Interviewer: The target is a RidA family protein from Paracoccaceae, with this sequence: MTKTMNPKIETYSSNRPWEVTHRHSRGVSYGGIFETCLTSPSNPDGTIIGKGDLYAQTVRCYEIILETMKTAGYTPEDLVRCDVWLLDTAQYEIAARAHRDMVPETIRPVLSFIGCANFWHPDILVEVSVRAFR

The starting minibinder is: SRASAFFKDDDGNWIMLFFYNDPDDGTVFALILSNADSDVSVSDDGNVVNFSFLGTSYSIDARRFDTDGDGRLSARELRALARAARRLLARR

Predicted complex (target, then binder):
């Protein structure tokens, strides 16, 4: 856990290189809320996994998010919002399957699929952001 | 496809198990995420899943779910495996 100058805000890292380079966090928490920025389907060294494989990439995004939530003291059942950004929204059912496979069947967070023109790396098909509350 | 099992006890300890077929050889593989003392392993032949949570150990014969005997579980069969794992955890 990394504290900021505002003691009510906690920040969390996934140890990816761009978090240092661009001075941002994987997640932050405040007032019972936890949230992430868009999370790429990466290895810790910053390389992108699963080229051409939307399902594997979506699973990886959720793995990073769930591990960060664990570090922050949130359980998977605390998820309230999942935003799934897709290069090709016609493919959304593949990402939806990964969502159902990665979250507890006992919860129904809000879920959105959003199209975008590009991501920062040509192999990225999907990025995910979430909000959790406890 | 993956299937998952989530369990949380009254003290806030939780475990999430993920089951899927190994992409290279199709055998059952398992991963774990938990805030508590826990572990998972699968036998080399993919037939036995062993896991532990807070000092209690559990074992499931994955062959119970493999109806055609090819060593690879369908998505439905993986979900049945995951439900069985959750039922064992819930007996605490």
């Amino acid at each position: 856990m990394t504290k900021t100058m505002n003691p009510k805000i906690e920040t969390y890292s996934s140890n990816r290189p761009w978090e240092v380079t661009h001075r941002h966090s994987r997640g932050v928490s405040y007032g019972g809320i936890f949230e992430t920025c868009l999370t790429s389907p990466s290895n810790p060294d910053g390389t992108i996994i699963g080229k051409g494989d939307l399902y594997a990439q979506t699973v990886r995004c959720y793995e990073i998010i769930l591990e960060t939530m664990k570090t922050a003291g949130y359980t998977p059942e605390d998820l309230v919002r999942c935003d799934v950004w897709l290069l090709d929204t016609a493919q959304y059912e593949i990402a939806a399957r990964a969502h159902r496979d990665m979250v507890p069947e006992t919860i129904r967070p809000v879920l959105s699929f959003i199209g975008c023109a590009n991501f920062w790396h040509p192999d990225i098909l999907v990025e995910v952001s979430v909000r959790a509350f406890r | 496809s993956r299937a998952s099992a989530f369990f949380k006890d009254d003290d806030g300890n939780w475990i999430m198990l993920f089951f899927y077929n190994d992409p290279d050889d199709g055998t059952v593989f398992a991963l774990i995420l938990s805030n508590a003392d826990s572990d998972v392993s699968v036998s080399d032949d993919g037939n036995v899943v062993n896991f532990s949570f807070l000092g209690t150990s559990y074992s499931i014969d994955a062959r119970r779910f493999d109806t055609d005997g090819d060593g690879r579980l369908s998505a439905r069969e993986l979900r049945a495996l995951a439900r069985a794992a959750r039922r064992l955890l819930a007996r605490r």

All structures and binding outcomes here are computed rather than measured.

The first mutant has proline in place of the binder's Arg2. What does that do to the predicted strength of the complex?

Designer: Arg2, in the N-terminal loop, forms a salt bridge with the target's Glu63, rests against Val59, and hydrogen-bonds through its backbone to Tyr55 and Asp101. Proline greatly weakens the predicted complex, leaving no reliable binding mode. It removes the charge and constrains the backbone, and either could matter.

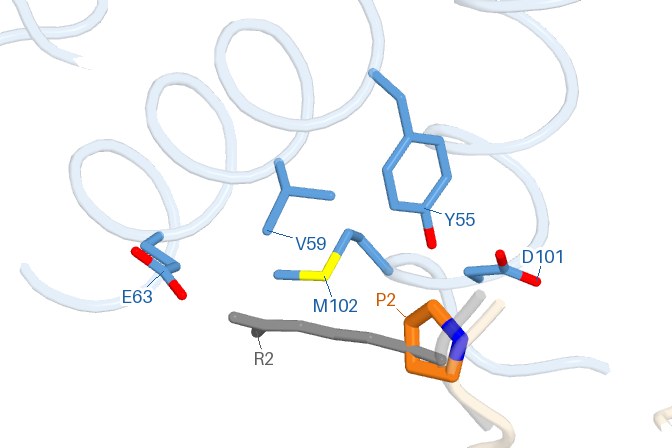
Proline (orange) in place of Arg2 (gray), with target residues in blue, including Tyr55, Val59, Glu63 and Asp101. Throughout, dashed lines are the polar contacts of just the one model drawn; the text counts only contacts that most of the models share.

Interviewer: Summarise the predicted binding consequence of arginine in place of the binder's Phe29.

Designer: Phe29, on the third strand, has no lasting contact with the target. Predicted binding is enhanced, and this mutant becomes the incumbent. The arginine makes no lasting contact either, so the interface doesn't explain the gain.

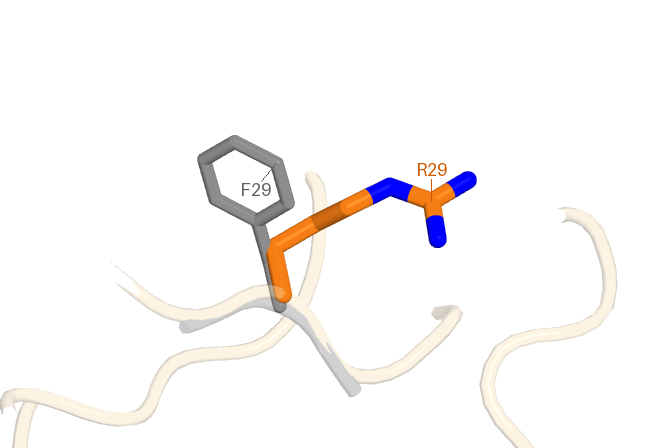
Arginine in place of Phe29, with no target residue near enough to draw.

Interviewer: How would leucine in place of the binder's Met16 change the modelled interaction?

Designer: Met16, on the second strand, lies against the target's Pro76, Val103 and Pro104. Leucine is predicted to weaken the interaction severely, and no dependable pose emerges. It is also hydrophobic, but its branched shape may not fit where slender, flexible methionine does.

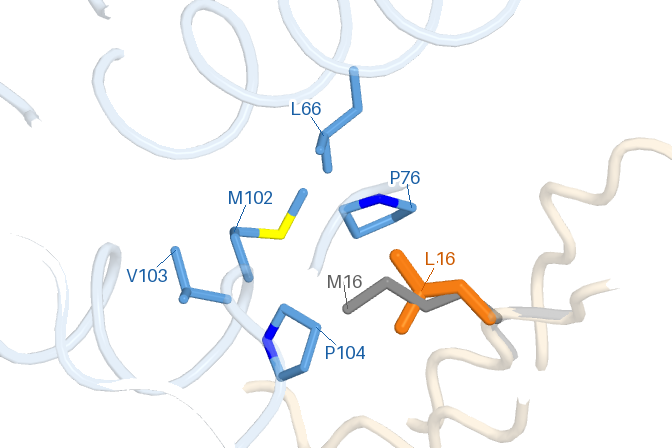
Leucine in place of Met16, near the target's Pro76, Val103 and Pro104.

Interviewer: Evaluate the effect on computed affinity of lysine in place of the binder's Arg2.

Designer: In the incumbent, Arg2 engages the target's Tyr55, Val59 and Glu63. Predicted affinity decreases. Lysine keeps the backbone bond to Tyr55 and the packing on Val59 but loses the salt bridge. Positive charge alone seems insufficient, perhaps because Glu63 needs arginine's longer reach and broad guanidinium group.

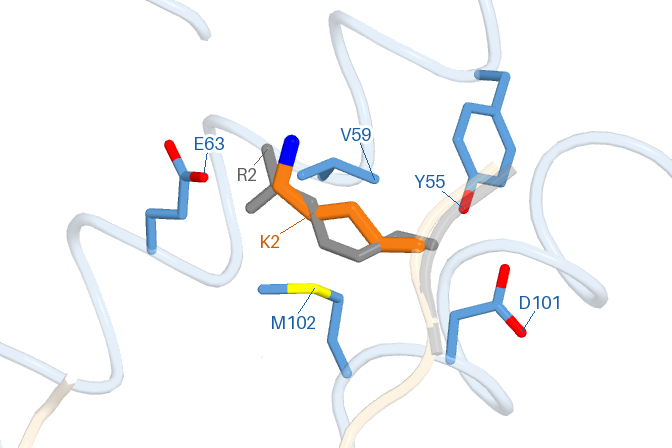
Lysine in place of Arg2, near the target's Tyr55, Val59 and Glu63.

Interviewer: Relative to the incumbent, would threonine in place of the binder's Met16 be expected to raise or lower binding?

Designer: That methionine covers the target's Pro76, Val103 and Pro104. Threonine is predicted to lower binding a great deal, and the model can't place the binder with confidence. Like leucine, it is shorter and branched, which suggests this nonpolar patch rewards methionine's length and flexibility.

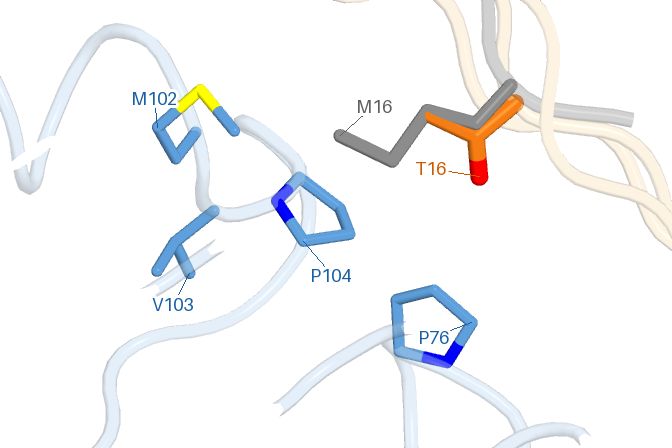
Threonine in place of Met16, near the target's Pro76, Val103 and Pro104.

Interviewer: Is tryptophan in place of the binder's Leu33 expected to be affinity-enhancing or affinity-reducing?

Designer: Leu33, on the third strand, nestles against Leu66, Glu67 and Lys70 on a target helix. Tryptophan is expected to be strongly reducing, with no trustworthy pose. Its double ring is probably too bulky for the space against that helix.

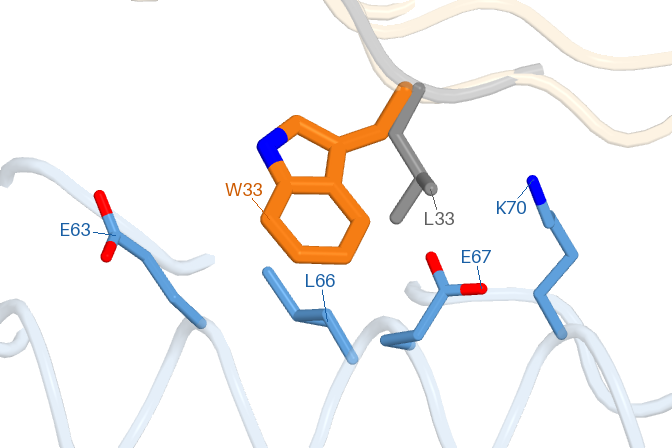
Tryptophan in place of Leu33, near the target's Leu66, Glu67 and Lys70.

Interviewer: What does phenylalanine in place of the binder's Lys8 do to the modelled strength of the complex?

Designer: Lys8, on the first strand, pairs with the target's Glu77 in the starting design, but only grazes Thr75 and Glu77 in the incumbent. The replacement sharply weakens the predicted complex, leaving the pose uncertain. An aromatic ring may suit that acidic neighbourhood poorly, though such light contacts hardly explain so large a loss.

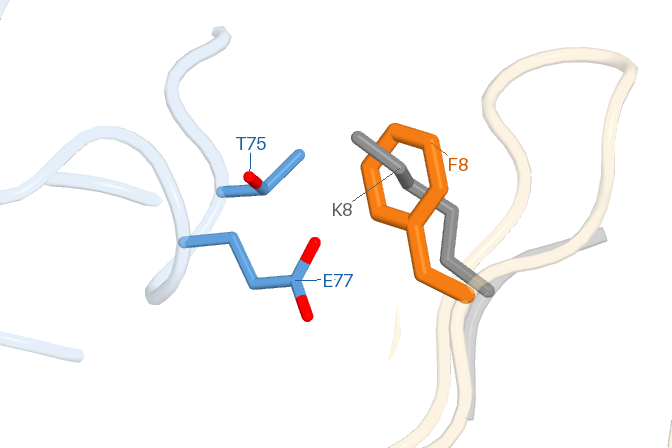
Phenylalanine in place of Lys8, near the target's Thr75 and Glu77.

Interviewer: Summarise the expected binding consequence of tryptophan in place of the binder's Arg2.

Designer: Arg2 bonds to the target's Tyr55, leans on Val59 and pairs with Glu63. Predicted binding is reduced. Tryptophan keeps the backbone bond and lies against Val59, Glu63 and Met102. Elsewhere, the binder's Phe18 picks up the target's Leu66, while its Leu33 loses Lys70. The added packing apparently doesn't repay the lost salt bridge.

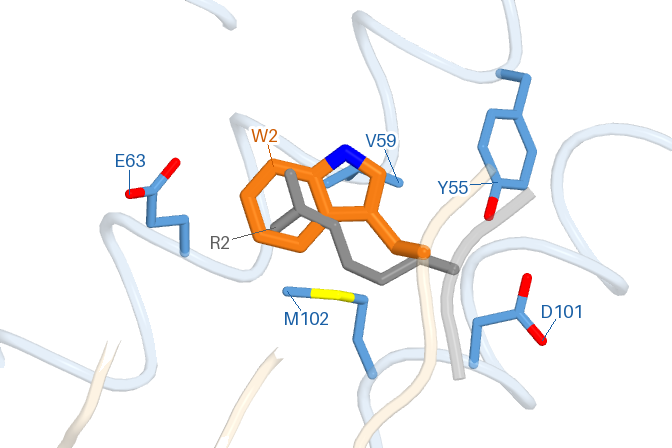
Tryptophan in place of Arg2, near the target's Tyr55, Val59, Glu63 and Met102.

Interviewer: How would tyrosine in place of that same Arg2 change the modelled interaction?

Designer: The arginine's partners are still the target's Tyr55, Val59 and Glu63. Tyrosine would weaken the predicted interaction. It holds the backbone bond and touches Val59 and Met102, but no longer engages Glu63. Again, a ring seems to supply the packing without making up for the charge pair.

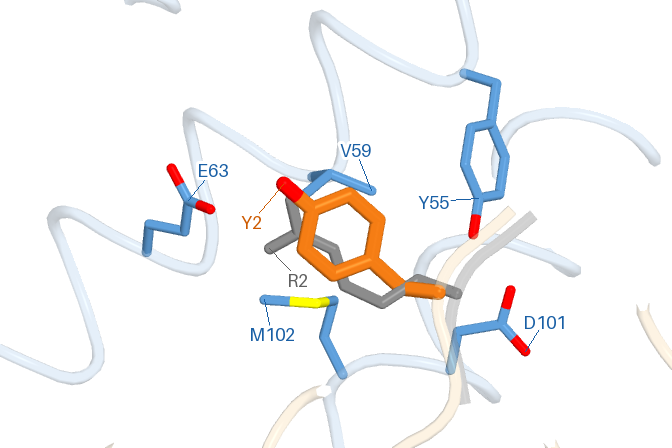
Tyrosine in place of Arg2, near the target's Tyr55, Val59, Glu63 and Met102.

Interviewer: Evaluate the effect on computed affinity of glutamine in place of the binder's Arg2.

Designer: This gives up the side chain that lies along the target's Val59 and pairs with Glu63. Predicted affinity decreases steeply, and no convincing pose remains. Glutamine can't form the salt bridge, and it may fare worse than lysine or the aromatics because it also offers less nonpolar surface to Val59.

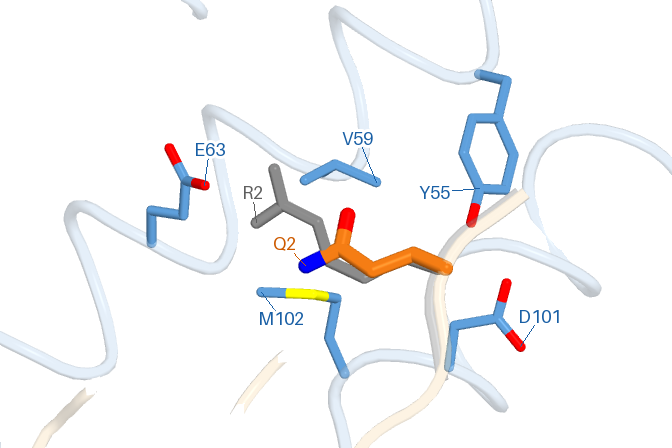
Glutamine in place of Arg2, near the target's Tyr55, Val59 and Glu63.

Interviewer: Relative to the incumbent, would histidine in place of the binder's Asp44 be expected to raise or lower binding?

Designer: Asp44, on the fourth strand, has no persistent target contact. Histidine is predicted to raise binding, and this mutant, which retains Arg29, becomes the incumbent. His44 has no persistent contact either, but the binder's Asp37 now forms a salt bridge with the target's Lys70. The benefit may be indirect, through a shift in the loop or the pose.

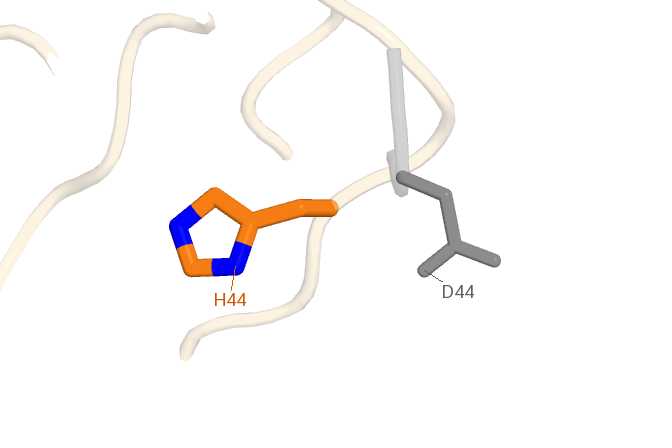
Histidine in place of Asp44, with the earlier binder overlaid on the new pose and no target residue near enough to draw.

Interviewer: Is tryptophan in place of the binder's Asp37 expected to be affinity-enhancing or affinity-reducing?

Designer: Asp37 is the loop residue now paired with the target's Lys70. Tryptophan is expected to be heavily reducing. It finds no stable contact, so the likely cost is a salt bridge lost with nothing in return.

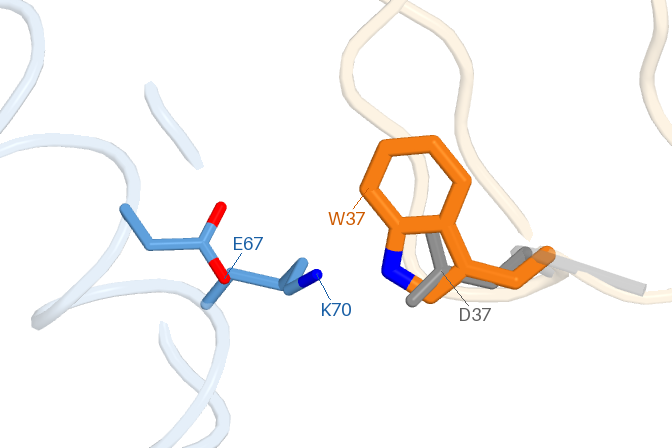
Tryptophan in place of Asp37, near the target's Glu67 and Lys70.

Interviewer: What does aspartate in place of the binder's Ser41 do to the computed strength of the complex?

Designer: Ser41, on the fourth strand, makes no regular contact with the target. The prediction shows nothing notable, so the incumbent stays. Aspartate doesn't engage the target either, which probably explains why the added charge matters little.

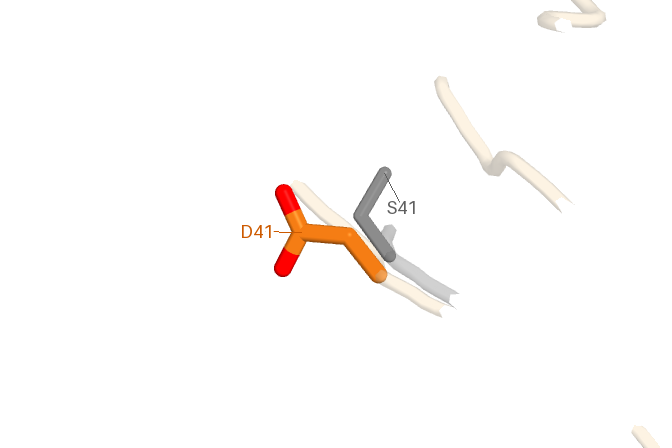
Aspartate in place of Ser41, with no target residue near enough to draw.

Interviewer: Summarise the expected binding consequence of asparagine in place of the binder's Ser4.

Designer: Ser4, on the first strand, hydrogen-bonds to the backbone of the target's Asp101. Predicted binding is enhanced, and Asn4 joins Arg29 and His44 in the new incumbent. Asparagine keeps that bond and adds one to the backbone of Val103. Its longer side chain ends in an amide that can both donate and accept hydrogen bonds, which plausibly suits this stretch of target backbone.

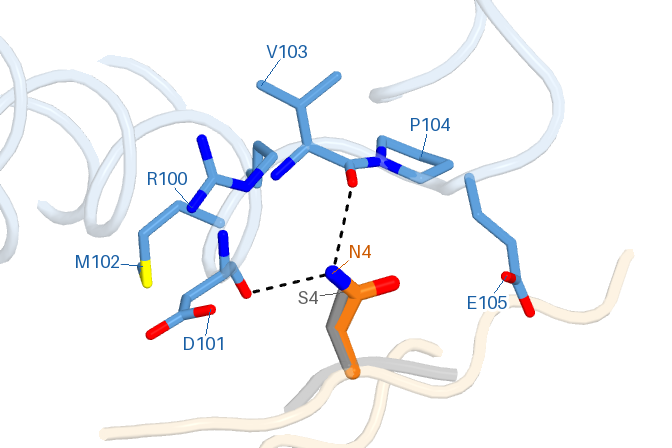
Asparagine in place of Ser4, near the target's Asp101, Met102 and Val103.

Interviewer: How would valine in place of the binder's Phe18 change the modelled interaction?

Designer: Phe18, on the second strand, presses against the target's Met102. Valine would weaken the predicted interaction considerably. It only brushes Met102, and the binder's Met16 trades its contact with Pro104 for one with Leu66. The smaller side chain probably leaves a gap and unsettles the neighbouring packing.

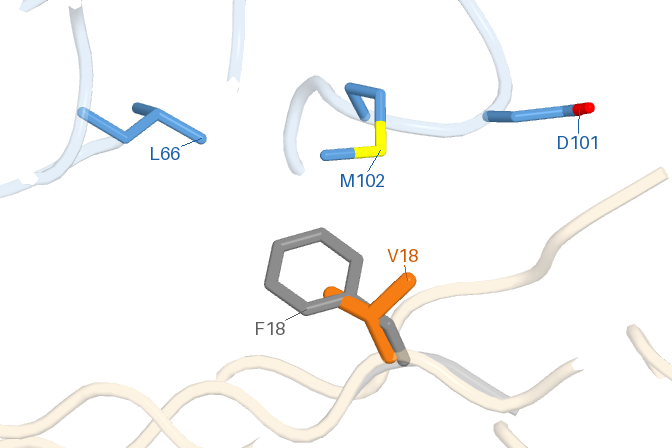
Valine in place of Phe18, near the target's Leu66, Asp101 and Met102.

Interviewer: Evaluate the effect on computed affinity of leucine in place of the binder's Ala3.

Designer: Ala3, on the first strand, has no sustained target contact. Predicted affinity decreases greatly. Leucine merely skims the target's Asp101, which doesn't account for the drop. Its bulk might disturb the binder's Arg2 and Asn4 on either side.

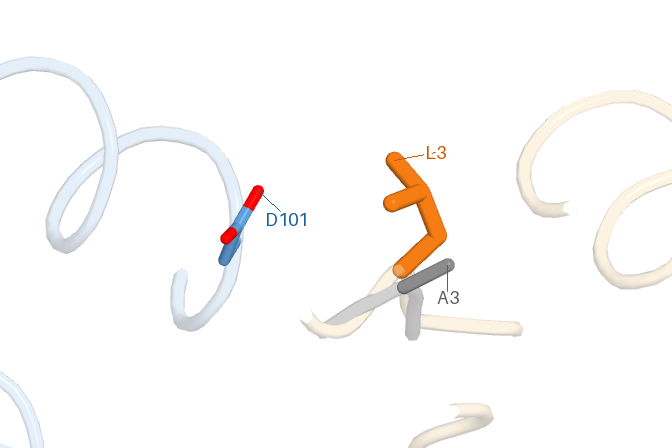
Leucine in place of Ala3, near the target's Asp101.

Interviewer: Relative to the incumbent, would valine in place of the binder's Ser1 be expected to raise or lower binding?

Designer: Ser1, at the tip of the N-terminal loop, hydrogen-bonds to the target's Arg97. Valine leaves predicted binding about unchanged, so the incumbent stays. It loses that bond and lightly touches Tyr55 and Asp101, suggesting the bond contributes little.

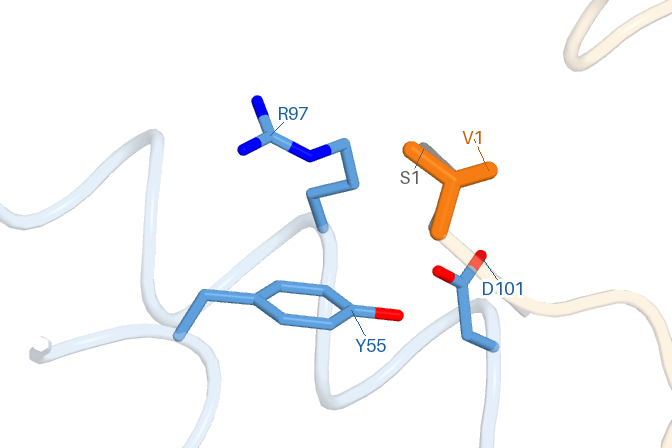
Valine in place of Ser1, near the target's Tyr55, Arg97 and Asp101.

Interviewer: Which design comes out best overall?

Designer: The one carrying Asn4, Arg29 and His44. It is predicted to bind far better than the starting design, with a confidently modelled interface. Its sequence is: SRANAFFKDDDGNWIMLFFYNDPDDGTVRALILSNADSDVSVSHDGNVVNFSFLGTSYSIDARRFDTDGDGRLSARELRALARAARRLLARR

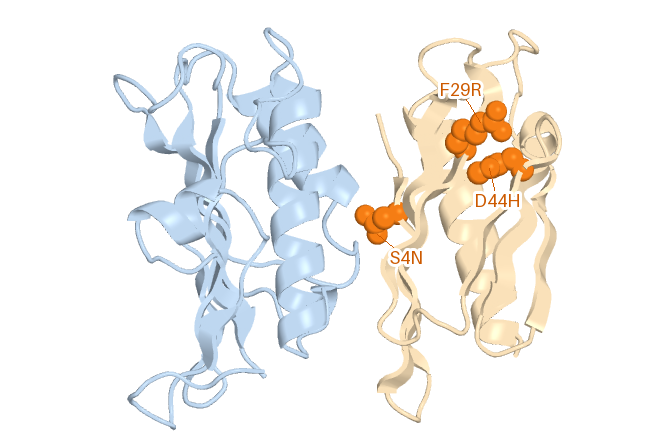
The final complex, with the target pale blue, the binder pale orange and the side chains that differ from the start as orange spheres.

Interviewer: What does this target want from a binder?

Designer: The predictions favor polar anchors around closely fitted hydrophobic packing. On the binder, they favor arginine at position 2 to reach the target's Val59 and Glu63, asparagine at 4 for the backbone of Asp101 and Val103, and aspartate at 37 opposite Lys70.

For packing, they favor flexible methionine at 16 against the target's Pro76 and Pro104, a large ring at 18 against Met102, and moderately sized leucine at 33 against Leu66 and Lys70. The binder's Phe6 and Trp14 also flank Pro76, and its Arg83 pairs with Glu105, though no mutant tests them. Arg29 and His44 are favored without steady contacts of their own, while positions 1 and 41 tolerate the replacements tried.

The predictions argue against giving up the salt bridges at 2 and 37, shortening the side chains at 16 and 18, adding bulk at 3 or 33, and putting phenylalanine at 8.